# Fitting a minibinder to a HIT family protein

This site on a HIT family protein from Actinomycetes mixes nonpolar side chains, charged groups and exposed backbone. How can a 94-residue minibinder cover such a surface while compensating the polar groups that lose contact with water? All structures and binding effects here come from computation, not experiment.

Target: MSETGNEAAHCSICELKATTPDESVVYSDDLWTVMLVLDVPGWFMITANRHSDDWLWGMSEQESSTLGPLIHRVSLAARGEADAERVYLMGFGEKMQHLHFMLLGRSGSTSAELRGPGLLAHAPELADRSEAFRVGARMRARLASVS

Starting binder: GKKESDVEIVEEFIEEFAEKLEKGKINEDSLKKLFEKFMKKISEKWGIKIGVDSPRFKRLWKLLKKWWKEHKDDPKAQAKAIKRFLLLILLLLD

In silico complex, binder last:
Amino acid sequence: MSETGNEAAHCSICELKATTPDESVVYSDDLWTVMLVLDVPGWFMITANRHSDDWLWGMSEQESSTLGPLIHRVSLAARGEADAERVYLMGFGEKMQHLHFMLLGRSGSTSAELRGPGLLAHAPELADRSEAFRVGARMRARLASVS
Amino acid sequence: GKKESDVEIVEEFIEEFAEKLEKGKINEDSLKKLFEKFMKKISEKWGIKIGVDSPRFKRLWKLLKKWWKEHKDDPKAQAKAIKRFLLLILLLLD
């Protein structure tokens, strides 16, 4: 096994992107990849394609100027295709500083006790692989069209 | 070693999982033991406290077990997909 570079070979986000099958990708461009996460319908991660270890301090000008519009597009798509009554946007960068943001579509059917900042921890109660992939397909179609 | 990366810890799990899977030795009990080992290493490295009896550990184990049950009839898919799944578990801890 040869090491293919540098710090990227040890980055969990880079490895996550490298192991993500096409069917789990709902959007991709030169700067960003948006993927399904944890088999929960309406849950996504927006990741920068470029590896860095600088978290928010190292966002490029292009990353900075395109992230907000992308968050907006994905949120609108999730509202329509995942019945997201709310969207939670989270990013911590405590252990992994490659730019990544969780965008969680919280459906109206989500039990009240699961709502709020602890939602992410409830993936086991919310996971539904078949439905996550059906939502993902609708998201991919929606995000591929010009809005 | 002492400065083992998160990716290396994931790879250790994958190597042991693949070995046991090839020998037909993956079941709920052996998978849980592998996951306990993985979580212990990550917890120590990241400085977080997740004991095997904690609610947090039980939720992560429930998630892995659900994933495994959905993939257990396709061993080839398991071997290819488990790395991504463990990397996703790390997102829950970040």

Each design mutates the working design, the best so far, beginning with this binder. Residues belong to the binder unless marked as the target's.

## L63K + H71E + R84Y + D94W

Problem. L63 touches target A123 and P124, and H71 touches target R129. R84 hydrogen-bonds to target T20 and L36, and the terminal D94 to target E94, K95 and H100. Should these mutations be avoided?

Solution. Yes, predicted binding drops. K63 and E71 form salt bridges with target D39 and R129, respectively, but both new aromatic residues replace hydrogen bonds with packing alone. The losses may outweigh the new charge pairs.

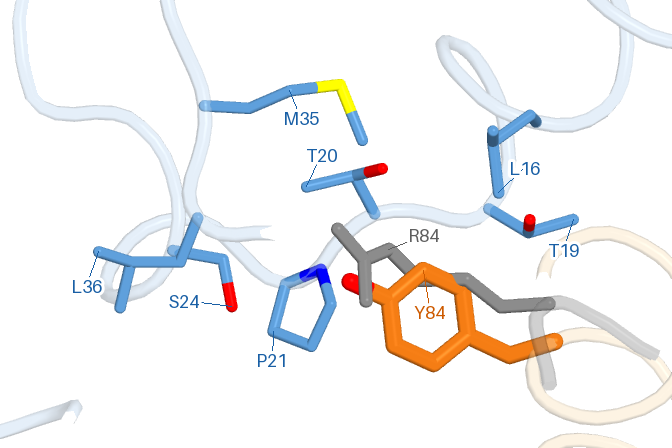
R84Y, with the old side chain gray, the new one orange, and target residues including L16, T20 and P21 blue. The close-ups each come from a single predicted structure, whose polar contacts are dashed; a bond that most other predictions lack is treated as absent in the text.

## R59I + L63M + L91F + L92N

Problem. In helix 3, R59 grazes target P124 and L63 rests against it. In helix 4, L91 meets target M45, and L92 meets target L38 and L120. Are these mutations likely to strengthen binding?

Solution. No, they probably weaken it greatly. F91 reaches additional residues, including target I13 and L16, and N92 hydrogen-bonds to the target L120 backbone. The ring may crowd the site, and burying an amide among leucines may be costly.

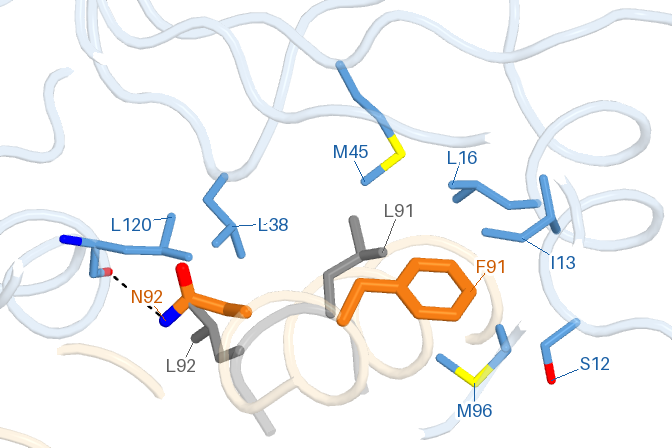
L91F and L92N with target I13, L16, L38, M45 and L120.

## D6T + K83Y + L90V

Problem. D6 brushes target S12, K83 forms a salt bridge with target E15, and L90 contacts target M96. Does this variant still hold the target as well as before?

Solution. No, it is predicted to hold less well. Y83 offers target E15 a hydrogen bond without a countercharge, and the shorter V90 hardly reaches target M96. Either change could contribute.

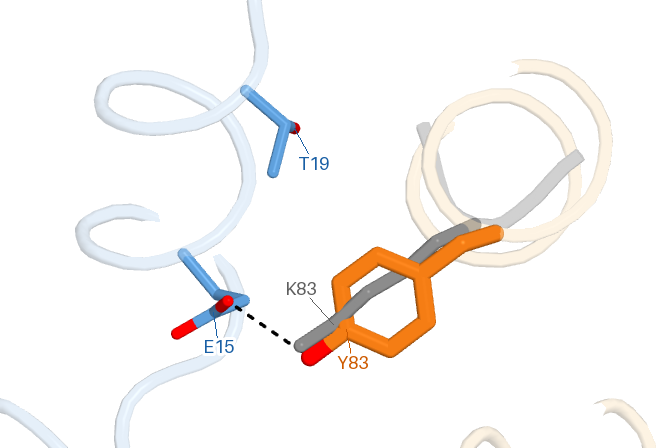
K83Y with target E15 and T19.

## R59M + L63G + R84S

Problem. R59 and L63 face target P124, while R84 spans target L16, T19 and T20. These mutations would impair recognition: true?

Solution. True, modelled recognition suffers. M59 gains packing around target P124 and S84 hydrogen-bonds to target T19, but G63 makes little contact, and K62 and K66 lose packing. Glycine may both leave a gap and loosen helix 3.

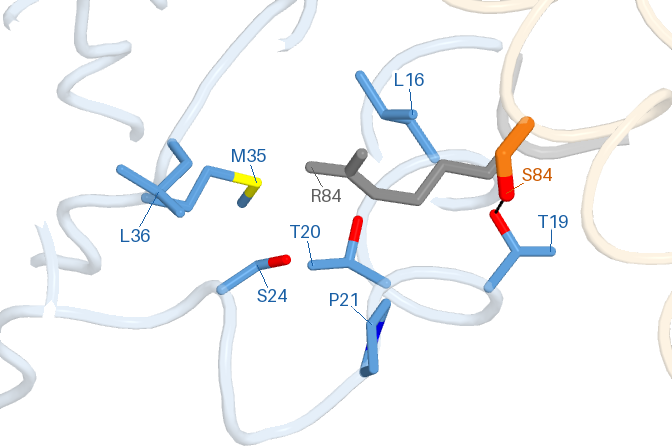
R84S with target L16, T19 and T20.

## E4M + H71V

Problem. E4, in the opening loop, has no steady target contact; H71, in helix 3, touches target R129. True or false: this variant binds less well than the working design.

Solution. False; predicted binding is about the same, so the starting binder stays. Neither new residue holds a target contact. Gains by W67 at target L38 and D39 may offset losses elsewhere along helix 3.

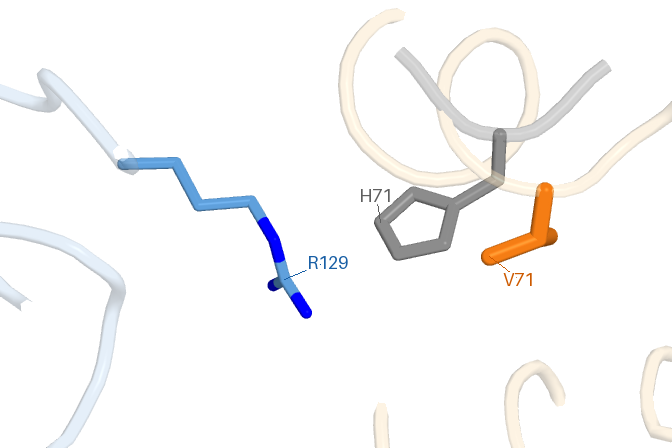
H71V with target R129.

## K62L + R84L + L87F + L88E

Problem. K62 touches target P124. In helix 4, R84 hydrogen-bonds to target T20, L87 covers target S12, E15 and L16, and L88 covers target L16, V37 and L38. Should this variant be prioritized?

Solution. There is no particular reason to: computed binding hardly changes, and it is set aside. F87 keeps leucine's partners, and E88 hydrogen-bonds to the target L38 backbone, perhaps compensating for the bonds lost with R84.

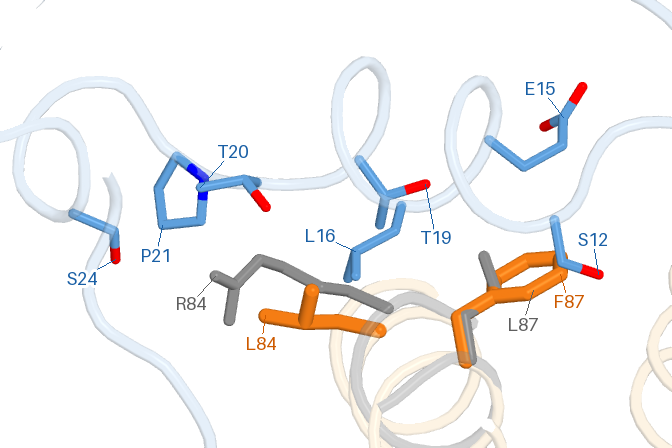
R84L and L87F with target S12, E15, L16 and T19.

## I48L + R59I + R84P + L87F

Problem. Loop residue I48 has no steady target contact, and R59 skims target A121 and P124. R84 hydrogen-bonds to target T20 and L36, and L87 lies against target L16. Should these mutations be avoided?

Solution. No, they boost predicted binding, and this becomes the working design. I59 packs against target A121 and P124, P84 against target T19, and F87 against target S12, E15 and L16. D6 gains a hydrogen bond to target S12. Better nonpolar fit is plausible, though no single mutation can be credited.

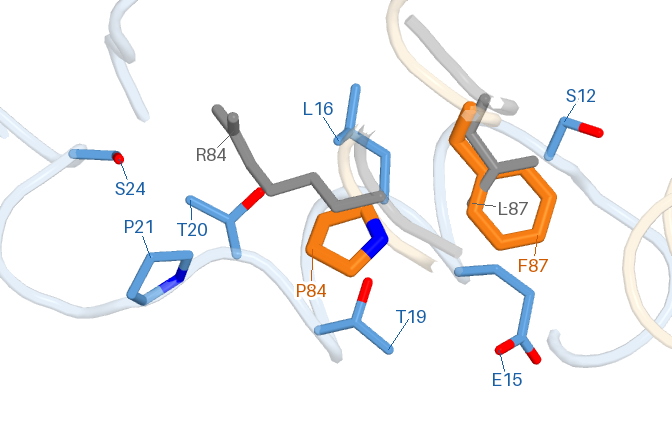
R84P and L87F with target S12, E15, L16 and T19.

## L63R + L88Y

Problem. L63 now contacts target L38, A123 and P124, while L88 contacts target L16 and L38. Is this pair likely to strengthen binding?

Solution. No, it probably weakens it. R63 forms a salt bridge with target D39 and Y88 adds target V37, but I59, K62 and K66 lose interactions. The larger side chains may shift helix 3 on its nonpolar patch.

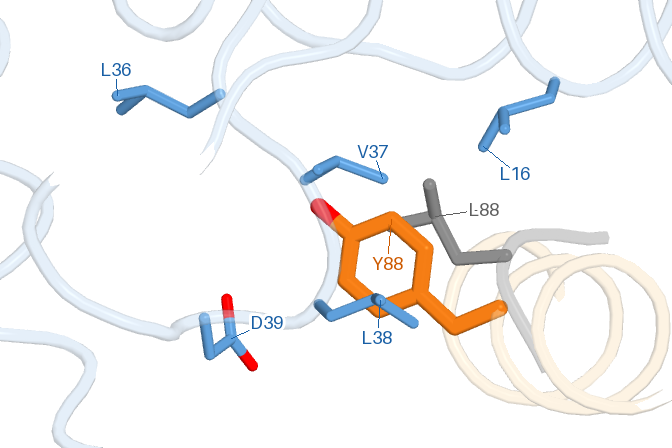
L88Y with target L16, V37 and L38.

## W46Q + K66M + D94F

Problem. W46, in helix 2, lies against target K95 and M96. K66 hydrogen-bonds to the target backbone at P124 and A127, and D94 to target H100 and the target backbone from G93 to M96. Does this variant hold on as well as before?

Solution. No, its predicted hold is far weaker. No reliable bound arrangement emerges, so new contacts are unknown. Phenylalanine's side chain cannot reproduce aspartate's hydrogen bonds, one plausible cause.

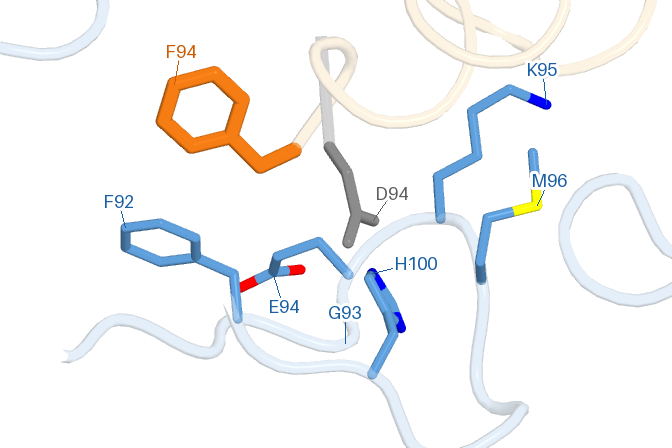
D94F with target G93, E94, K95, M96 and H100.

## D6N + L92R

Problem. D6, in helix 1, hydrogen-bonds to target S12, and L92 sits against target L38 and L120. These mutations would impair recognition: true?

Solution. True, predicted recognition is severely impaired, and the binder cannot be placed with confidence. Burying arginine's charge beside two target leucines is a likely penalty, although D6N may contribute.

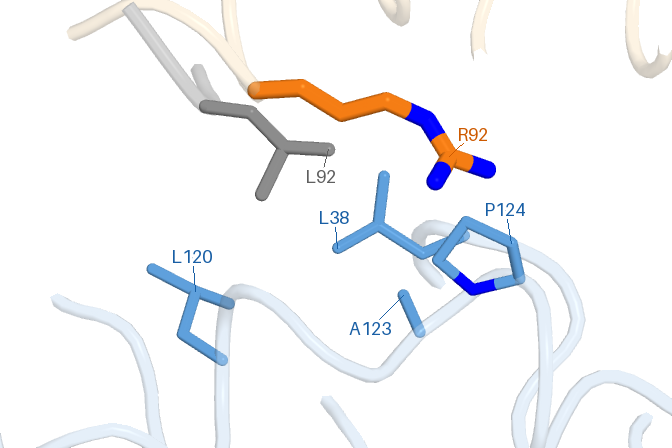
L92R with target L38 and L120.

## L34M + H71V + Q78A + L88Q

Problem. L34 and Q78 lack steady target contacts. H71 touches target R129, and L88 touches target L16 and L38. True or false: this variant binds less well than the working design.

Solution. True, it is predicted to bind far less well. Q88 hydrogen-bonds to the target V37 backbone, while helix 3 loses contacts at target A121, A123, P124 and R129. The binder may sit differently, but the contacts do not reveal which mutation is responsible.

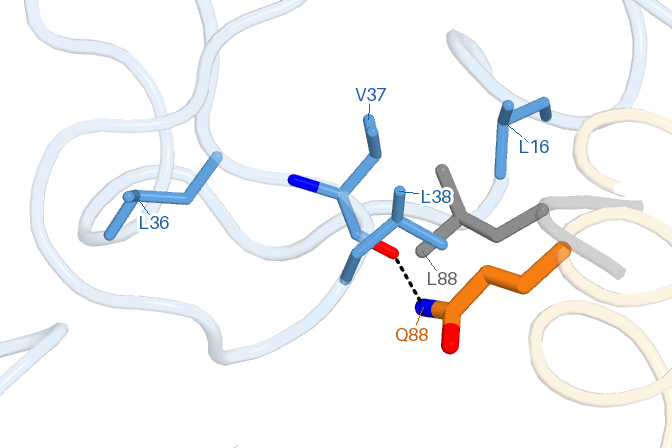
L88Q with target L16, V37 and L38.

## V7W + W46K + K66W + L88V

Problem. V7 nestles against target H10, C11, S12 and E15. W46 contacts target K95, K66 target A127, and L88 target L16 and L38. Should this variant be prioritized?

Solution. No, computed binding falls sharply, leaving no dependable model of the complex. Tryptophan may be too large at position 7, and K46 may repel target K95.

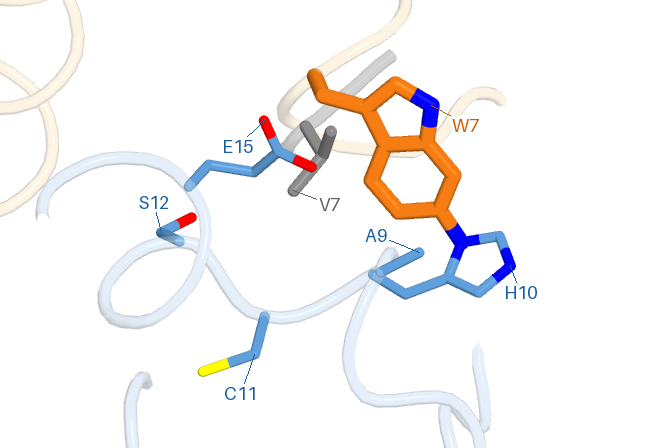
V7W with target H10, C11, S12 and E15.

## S5T + H71V + L88Q

Problem. Loop residue S5 grazes target H10, H71 touches target R129, and L88 touches target L16 and L38. Should these mutations be avoided?

Solution. No, predicted binding improves, and all three join the working design. T5 packs against target H10, and V71 retains target R129. Q88 contacts target L16 and V37 and hydrogen-bonds to the target L38 backbone, plausibly satisfying a polar group amid nonpolar side chains. H71V + L88Q fares much worse alongside L34M + Q78A, so the accompanying mutations matter.

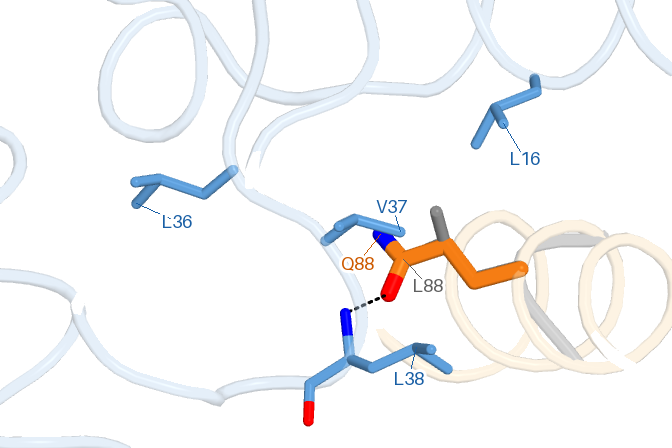
L88Q with target L16, L36, V37 and L38.

## D6Y + W46E + L90I + L93W

Problem. D6 hydrogen-bonds to target S12, W46 covers target K95 and M96, L90 touches target M96, and L93 brushes target K95. Are these mutations likely to strengthen binding?

Solution. No, they probably weaken it. Y6 moves to target K95 and M96, while E46 forms a salt bridge and I90 a backbone hydrogen bond with target K95. These gains may not repay the loss of W46's packing and of hydrogen bonds from D6 to target S12 and D94 to target G93.

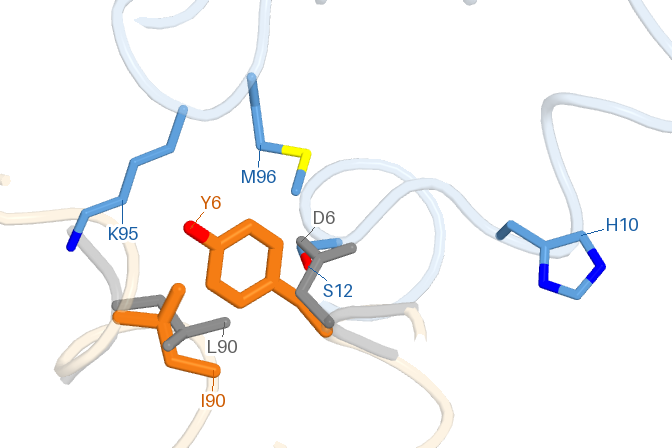
D6Y and L90I with target S12, K95 and M96.

## E70D + A77E

Problem. E70, in helix 3, touches target R129 and lies near the like-charged target D39. A77, in helix 4, has no steady target contact. Does this variant hold on as well as before?

Solution. Yes, and it is predicted to hold even better, becoming the working design. D70 keeps the same neighbours, while E77 forms a salt bridge with target R129. That attraction may outweigh repulsion from nearby target E23, though neither mutation is tested alone.

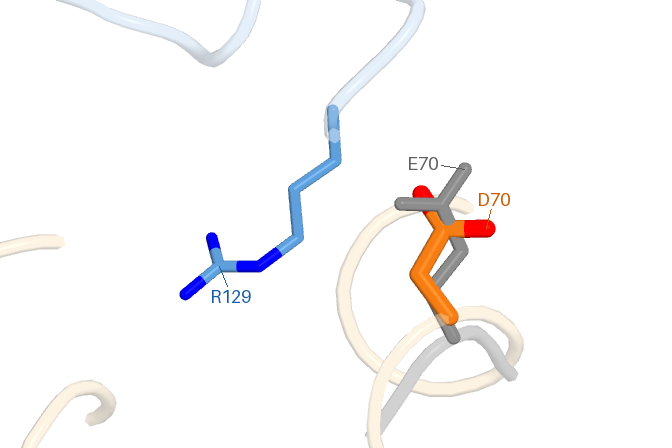
E70D with target R129.

## P55K + Q78A + K80R

Problem. P55 and Q78 lack steady target contacts; K80 touches target P21 and forms a salt bridge with target E23. These mutations would impair recognition: true?

Solution. Not true; modelled recognition stays about level, and the working design stands. R80 preserves the salt bridge, while K55 and A78 remain off the interface, which probably explains the similarity.

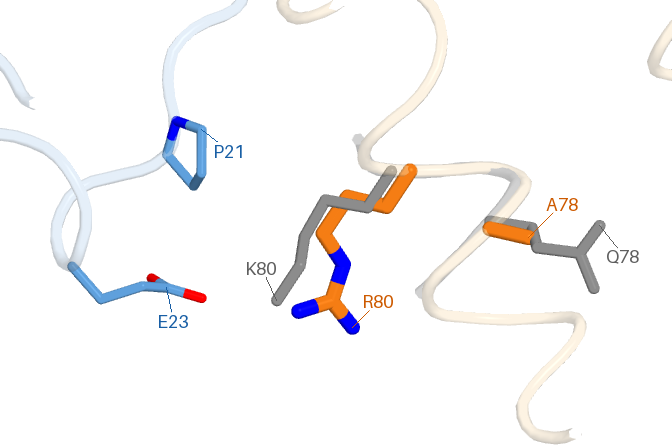
K80R and Q78A with target P21 and E23.

## L34M + I59V + A79I

Problem. I59 rests against target A121 and P124; L34 and A79 have no lasting target contact. True or false: this variant binds less well than the working design.

Solution. False; it is expected to bind about as well, though it is not carried forward. V59 keeps both partners, suggesting that a smaller branched side chain suffices. M34 and I79 add no steady contact.

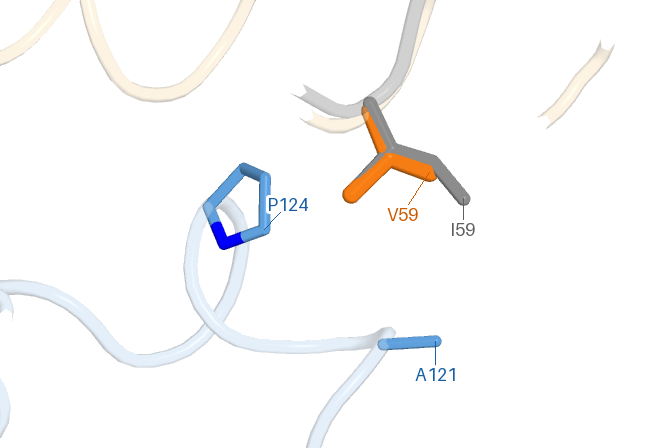
I59V with target A121 and P124.

## V7N + K80R + L91Y

Problem. V7 contacts target H10, C11, S12 and E15, K80 pairs with target E23, and L91 touches target M45. Should this variant be prioritized?

Solution. No, predicted binding falls. R80 keeps the salt bridge, but N7 only skims the surface and D6 loses its bond to target S12. Y91 reaches more residues, including target I13, H100 and M102. Looser helix 1 packing or crowding by the ring could be responsible.

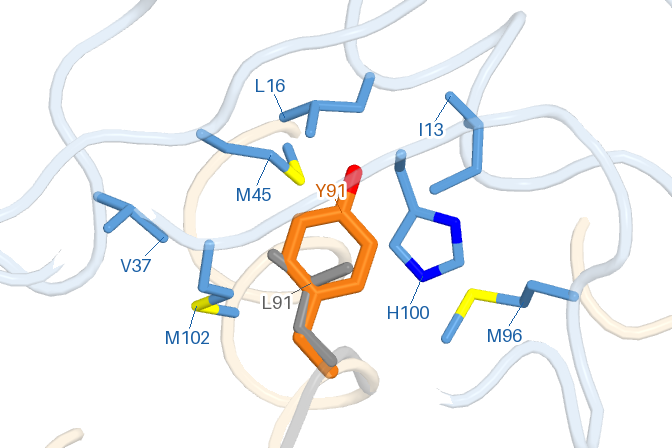
L91Y with target I13, M45, H100 and M102.

## What the target wants

The best design carries S5T + I48L + R59I + E70D + H71V + A77E + R84P + L87F + L88Q and is predicted to bind far better than the starting binder.

Final binder: GKKETDVEIVEEFIEEFAEKLEKGKINEDSLKKLFEKFMKKISEKWGLKIGVDSPRFKILWKLLKKWWKDVKDDPKEQAKAIKPFLFQILLLLD

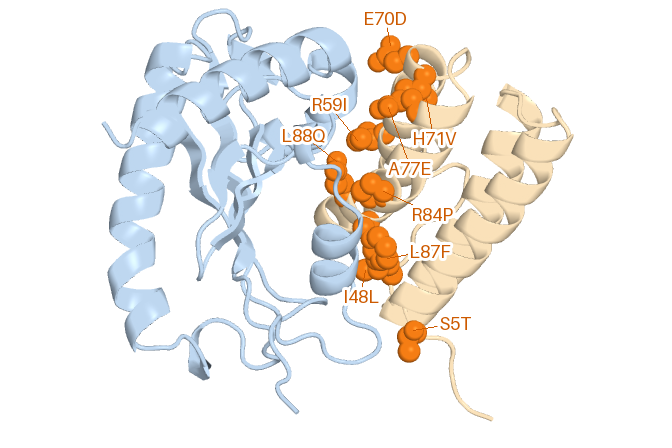
The final complex, with the target pale blue, the binder pale orange, and side chains that differ from the start as orange spheres.

The predictions favor a nonpolar centre of well-fitted side chains: F87 against target L16, L91 against target M45, L92 against target L38 and L120, and L63 with isoleucine or valine at 59 around target P124. V7 and W46 extend the packing to the regions around target H10 and K95.

They also favor polar groups with specific partners: D94 at the target G93 to M96 backbone and target H100, Q88 at the target L38 backbone, and D6 at target S12. Complementary charges pair E77 with target R129, and lysine or arginine at 80 with target E23.

The predictions disfavor designs with aromatic rings at 91 or 94, polar side chains at 92, or the tested replacements of D6, V7, W46 and L63. Because mutations come in groups, each preference is an inference. Across these designs, an added contact or salt bridge often fails to improve predicted binding when existing packing or hydrogen bonds are lost.